A tryptophan on a strand of the target, a DUF4189 domain-containing protein from Gammaproteobacteria, marked the site, with lysines close by. All structures were generated by a model, and effects on binding were computed from them rather than measured.

Target sequence: MKNNFLVVFALLMGAASHNAHAEQGCPPGQYPIGGQGVVACAPIPQDNPIQQAPRPSGKWLKTWGAIASDGGDNLGVSKGKLKKKEAQEEALEKCRSVSGKECAIDFIYENQCASIAEPYLGERAVTGMLAYARGPSKESATSDVISRCLKDNEGSECRVIYNACSEPIFQPY

Starting minibinder sequence: MPTYEVEVRRLENGDLEVDVYYQPEPGGPVYEMTSILDEDEDPAEAVADVFAEEAYPEFPAYLA

Predicted structure:
Amino acid sequence: MKNNFLVVFALLMGAASHNAHAEQGCPPGQYPIGGQGVVACAPIPQDNPIQQAPRPSGKWLKTWGAIASDGGDNLGVSKGKLKKKEAQEEALEKCRSVSGKECAIDFIYENQCASIAEPYLGERAVTGMLAYARGPSKESATSDVISRCLKDNEGSECRVIYNACSEPIFQPY
Amino acid sequence: MPTYEVEVRRLENGDLEVDVYYQPEPGGPVYEMTSILDEDEDPAEAVADVFAEEAYPEFPAYLA
Repeated sequence: MKNNFLVVFALLMGAASHNAHAEQGCPPGQYPIGGQGVVACAPIPQDNPIQQAPRPSGKWLKTWGAIASDGGDNLGVSKGKLKKKEAQEEALEKCRSVSGKECAIDFIYENQCASIAEPYLGERAVTGMLAYARGPSKESATSDVISRCLKDNEGSECRVIYNACSEPIFQPY
Repeated sequence: MPTYEVEVRRLENGDLEVDVYYQPEPGGPVYEMTSILDEDEDPAEAVADVFAEEAYPEFPAYLA
């Protein structure tokens, strides 16, 4: 019974030796981690500088689309423009080219799909409010635009008259 | 857990460049997405719009 304390004491001494302080000696961009006197550094602001994911071979440039109207039957649309104002200007120009009235921007979207719905009865468009929606897919934009159109035009049916996406452009490095 | 890093910088012509670095899974690929905004755009609103956009993880057209 008397030597059991010595075995326990020797184990504690061994554990203490393994807990010796590792000195901070991390290169710039790393901070200390770990505890066995092995390299005890990790990247600052990232979890895995040594295991970083491969860098992309380029970047995706988001593009803009816009919808202009004259408040009546005439619309102008744009998509695929790198700048918001460029998309707006094209939509306005297209609206003015078919309208004799002032045109205004009604809807802007970036890196998404957009839809327009109109109220109709039978086979004919009827007076009412156009609806606009945007979303991550043509399907989600279409579902949302029909819902909005039905809410804004009680007693009418609604149909999609425009469905498009302003897709990003890949720019290689 | 996905990570997003957003950088905003002024270009020499006065435009704002908004760069988004999106990593959907730890250790996985990083996607770089860029928006070019006119110089009169508010940088704080541009950043807020990045995080309001739902299309990033689910829009395959710009994921390589």

The binder's third strand paired with the target's backbone, E32 with target W60 and T34 with target W60 and K62. Acidic binder residues formed salt bridges with target K59, K83, K84 and K85.

## Design 1

The binder mutations D38S and F59D lowered predicted affinity. D38 had formed a salt bridge with target K83 and rested against K85, while F59 had grazed target residues including N111 and P168. The variant could not be placed reliably, leaving its contacts and each mutation's share unknown.

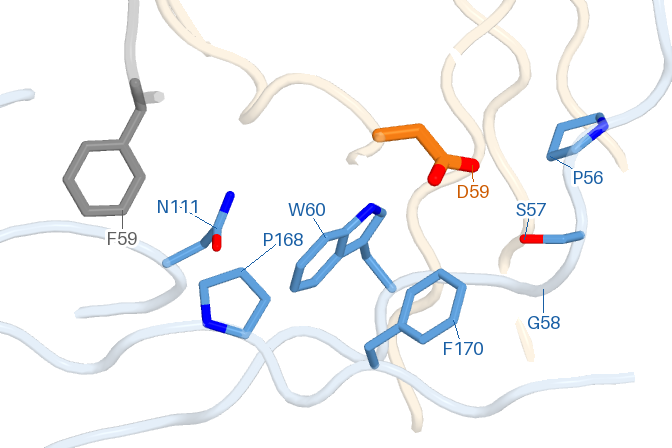
F59D overlaid on the earlier pose, with the old side chain gray, the new one orange and target residues, including W60, N111 and P168, blue. Throughout, dashed lines are the polar contacts of just the one model drawn; only those that persist from model to model count as bonds in the text.

## Design 2

With M33D and I36A, predicted affinity fell sharply. Both sat on the pairing strand, where M33 had lightly touched target W60 and K62, and I36 target W64, L82 and K83. No dependable pose emerged, but removing nonpolar bulk may have unsettled the pairing.

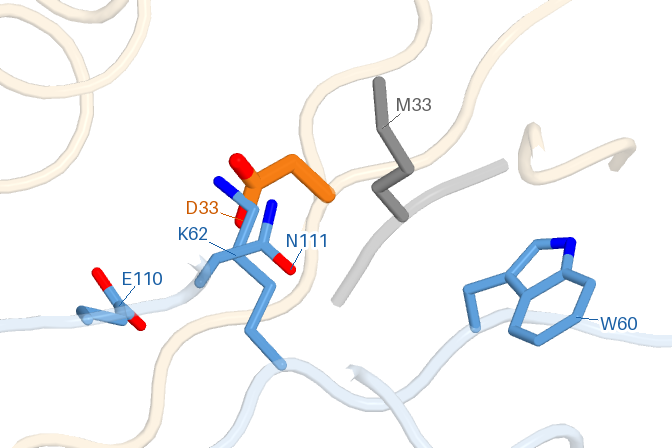
M33D overlaid on the earlier pose, with target W60, K62, E110 and N111.

## Design 3

V8I and Y21F raised predicted affinity and entered the working design. Neither position had held a steady contact, but F21, on the second strand, now packed against target P56, plausibly because an aromatic face suits a proline ring. As the pose shifted, binder E32 gained packing on target Y173, and binder E41 lost its bridge to target K84. I8 stayed off the interface, though it could have contributed indirectly.

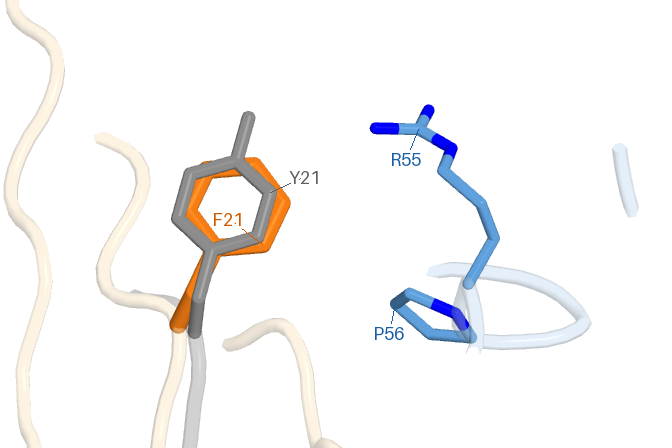
Y21F with target R55 and P56, the old binder overlaid on the new pose.

## Design 4

R9Q, E12Q and E53R were expected to reduce affinity. None of these positions engaged the target steadily, before or after. The pose moved, binder F21 and E32 lost their packing on target P56, and E32 also lost that on target Y173. A less negative binder may have suited the lysine-rich site less well.

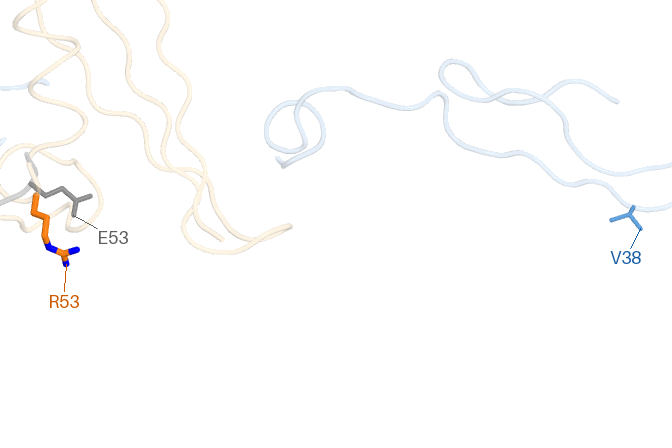
E53R with target V38.

## Design 5

Y4I, E7R and A55G brought predicted affinity down. The first two lay on the first strand, without steady target contacts, while glycine removed the light touch of A55 on target E110, N111 and Q112. The binder adopted a different pose, which these small contact changes did not explain.

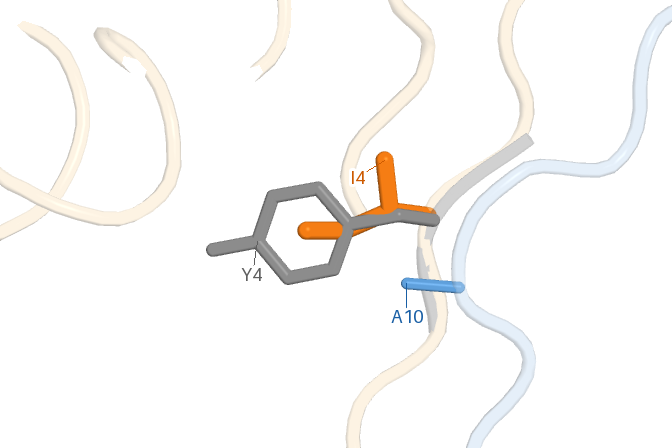
Y4I with target A10, the old binder overlaid on the new pose.

## Design 6

After the loop mutations N13D and V30I, predicted affinity fell. Position 13 remained out of contact, I30 lay against target P56 as valine had, and binder Y62 gained packing on target N111. The contacts offered no clear cause.

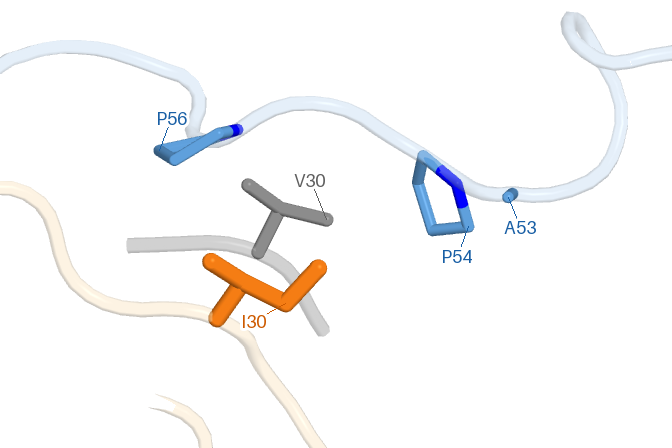
V30I with target A53, P54 and P56.

## Design 7

R9E, F51I and Y62R were expected to enhance affinity and were carried forward. Only position 62, in the second helix, met the target steadily. In a shifted pose, it exchanged packing on target P168 for a hydrogen bond to the backbone of target N111. Arginine's reach may have helped, although its effect was not isolated.

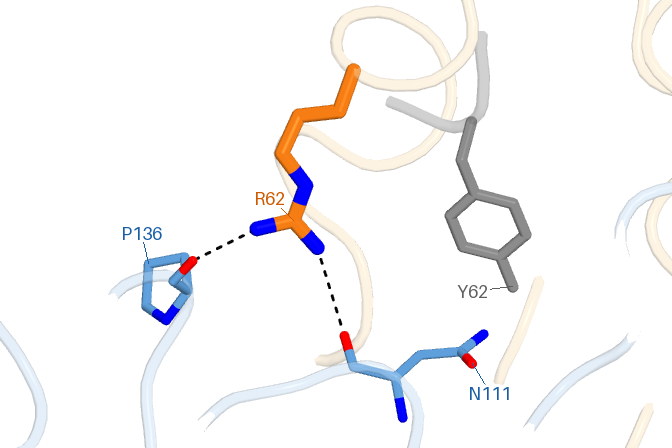
Y62R with target N111 and P136, the old binder overlaid on the new pose.

## Design 8

Combining F21M with D38E reduced predicted affinity. M21 lost the packing on target P56, and the longer E38 moved its salt bridge from target K83 to K85. The pose also shifted, removing the packing of binder D15 on target K83 and binder E32 on target Y173. Either mutation could have been responsible.

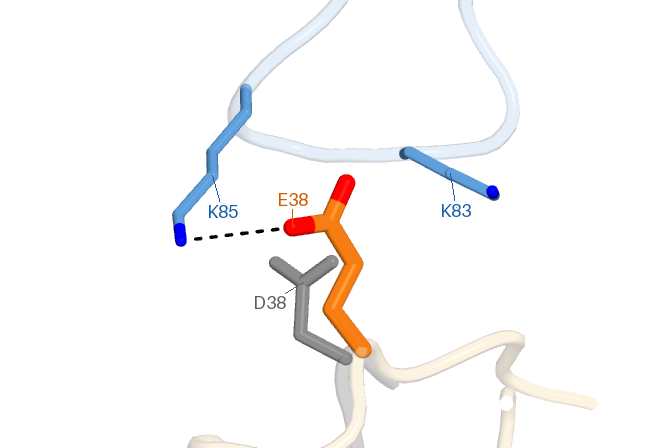
D38E with target K83 and K85, the old binder overlaid on the new pose.

## Design 9

E17K and D19S, on the second strand, produced a large fall in predicted affinity. E17 had formed a salt bridge with target K59, which D19 also brushed. K17 instead put a positive charge beside that lysine, and S19 made no steady contact. Turning attraction into repulsion was the likeliest cause.

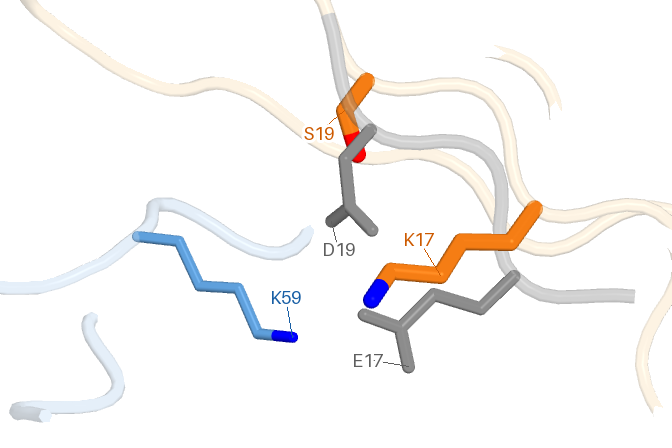
E17K and D19S with target K59.

## Design 10

I36E and E41G were expected to reduce affinity greatly. E36 lay against target K83, as isoleucine had, but formed no salt bridge, and G41 lost a faint contact with target K84. Binder D15, E32 and T34 also lost packing as the pose shifted. Position 36 may need a nonpolar, strand-favoring side chain despite the neighboring positive charge.

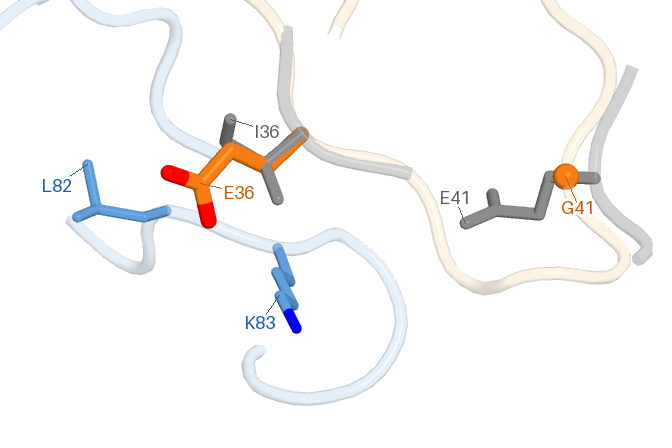
I36E and E41G with target L82 and K83, the old binder overlaid on the new pose.

## Design 11

A55N and R62K left predicted affinity about the same and were not kept. Binder N55 brushed target N111, while the new lysine gave up arginine's hydrogen bond to that residue and only grazed target P136. That bond therefore seemed dispensable, unless N55 compensated.

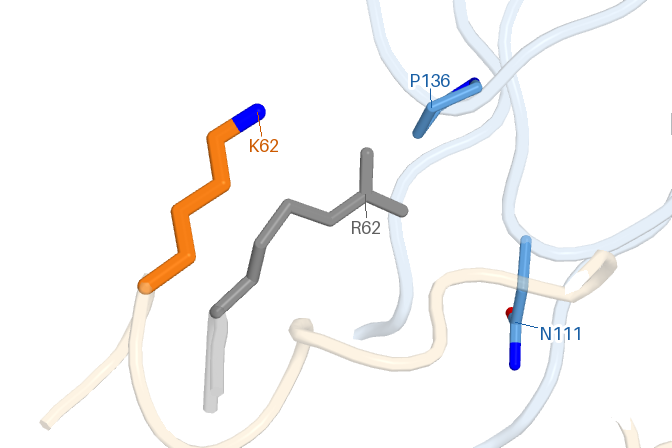
R62K with target N111 and P136.

## Design 12

With F21L and E32D, predicted affinity was essentially unchanged, and the working design stood. L21 only skimmed target P56 and Y173. The shorter D32 lost its packing on target P56 but kept its hydrogen bonds to target W60 and Y173, which may explain the tolerance.

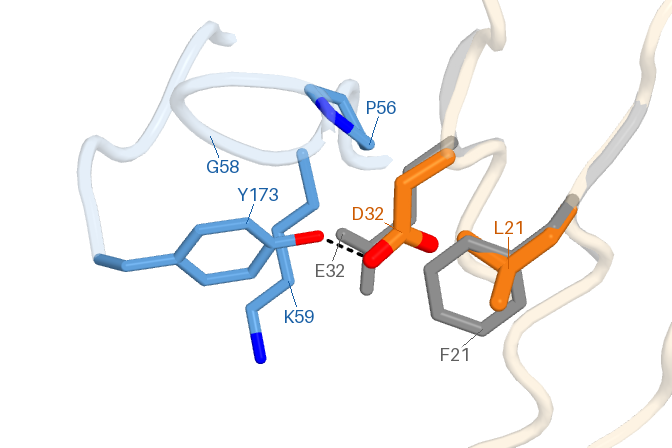
E32D and F21L with target P56, K59 and Y173, the old binder overlaid on the new pose.

## Design 13

F21I, paired with E32D, had little effect on predicted affinity and was not adopted. I21 just reached target R55, and D32 kept its hydrogen bonds but packed only on target K59. In the shifted pose, binder P60 met target P168, perhaps offsetting the losses. An aromatic ring at position 21 thus appeared not to be essential.

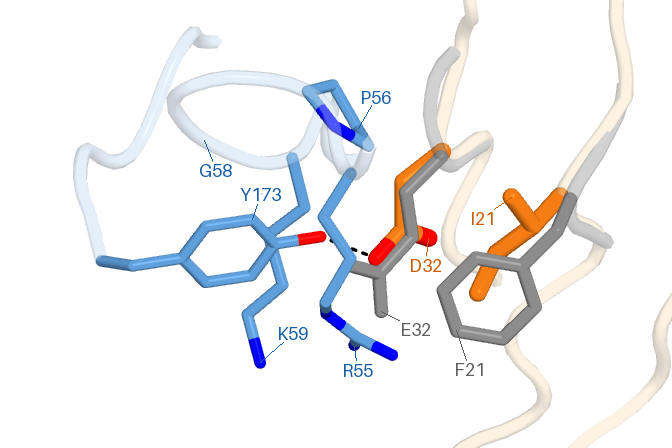
E32D and F21I with target R55, P56, K59 and Y173.

## Design 14

When E32Q and E53Q were introduced, predicted affinity rose, and both joined the working design. Q32 preserved the glutamate's contacts, while position 53, previously unengaged on the first helix, now packed against and hydrogen-bonded to target E110. An amide can donate a hydrogen bond to a carboxylate that glutamate would repel, a plausible source of the gain. Elsewhere, binder V30 reached target P54, and binder D38 lost its bridge to target K83.

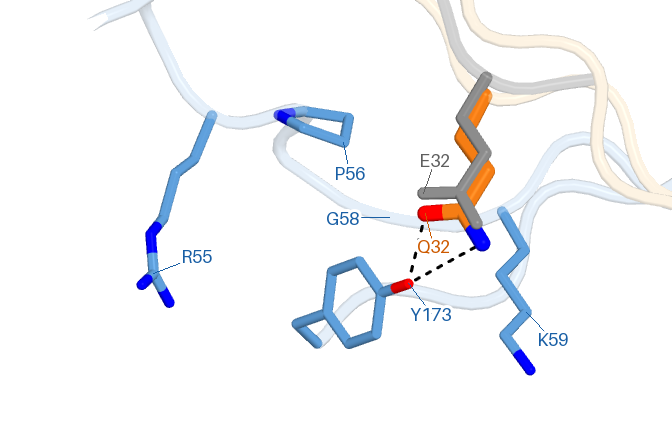
E32Q with target P56, K59 and Y173.

## Design 15

Together, D15E, Q32E and I36E lowered predicted affinity. E15 kept the salt bridge to target K83 but no longer packed on it, E32 lost packing on target Y173, and the pose shifted. E36 again met target K83 without a salt bridge, consistent with a nonpolar preference, although position 36 was never changed alone.

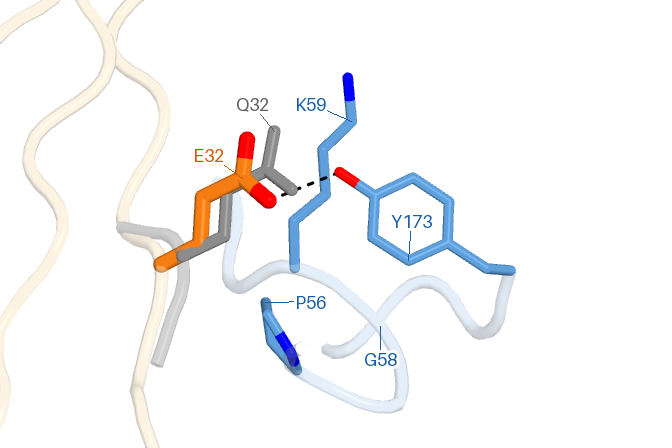
Q32E with target P56, K59 and Y173.

## Design 16

E54L and Y56L were expected to enhance affinity and were retained. Neither position had a steady contact in the working design. L54 still had none, but L56, in the loop between the helices, settled against target P136, and binder Q53 gained packing on target N111. The nonpolar match of leucine and proline probably contributed.

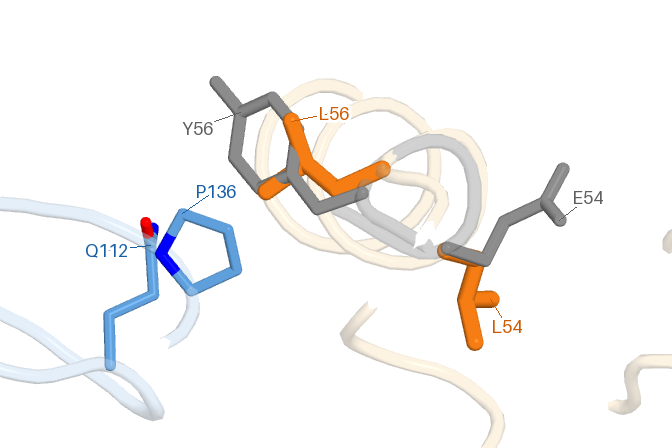
Y56L and E54L with target Q112 and P136.

## The final design and the target's preferences

Design 16 was the best overall, with predicted affinity far above that of the start. It carried V8I, R9E, Y21F, E32Q, F51I, E53Q, E54L, Y56L and Y62R, and its interface was modelled with confidence.

Final sequence: MPTYEVEIERLENGDLEVDVFYQPEPGGPVYQMTSILDEDEDPAEAVADVIAQLALPEFPARLA

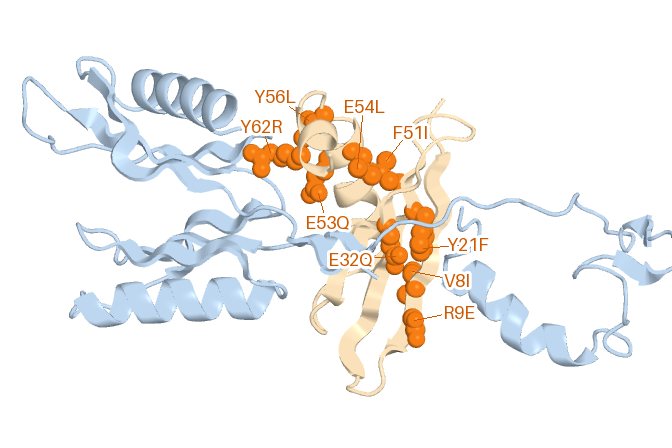
The final complex, with the target pale blue, the binder pale orange and side chains that differ from the start as orange spheres.

The predictions favored a binder strand paired with target W60 and K62 through positions 32 and 34, flanked by nonpolar M33 and I36. Position 32 suited a polar side chain that hydrogen-bonded to target Y173. Acidic residues matched the target's lysines, with E17 facing K59, D15 facing K83, and D38 and D40 facing K85. Nonpolar side chains covered the target's prolines, with F21 and V30 on P56, L56 on P136 and F59 on P168, although position 21 also tolerated leucine or isoleucine alongside E32D. The favored helices offered a neutral amide at position 53 to target E110 and N111, and a long basic residue at position 62, which ended in a salt bridge with target E167.

Since mutations always came in groups, these preferences remained inferences. The predictions argued against a positive charge beside target K59, against charged or smaller replacements for binder M33 and I36, and, less strongly, against replacing binder D38 or F59.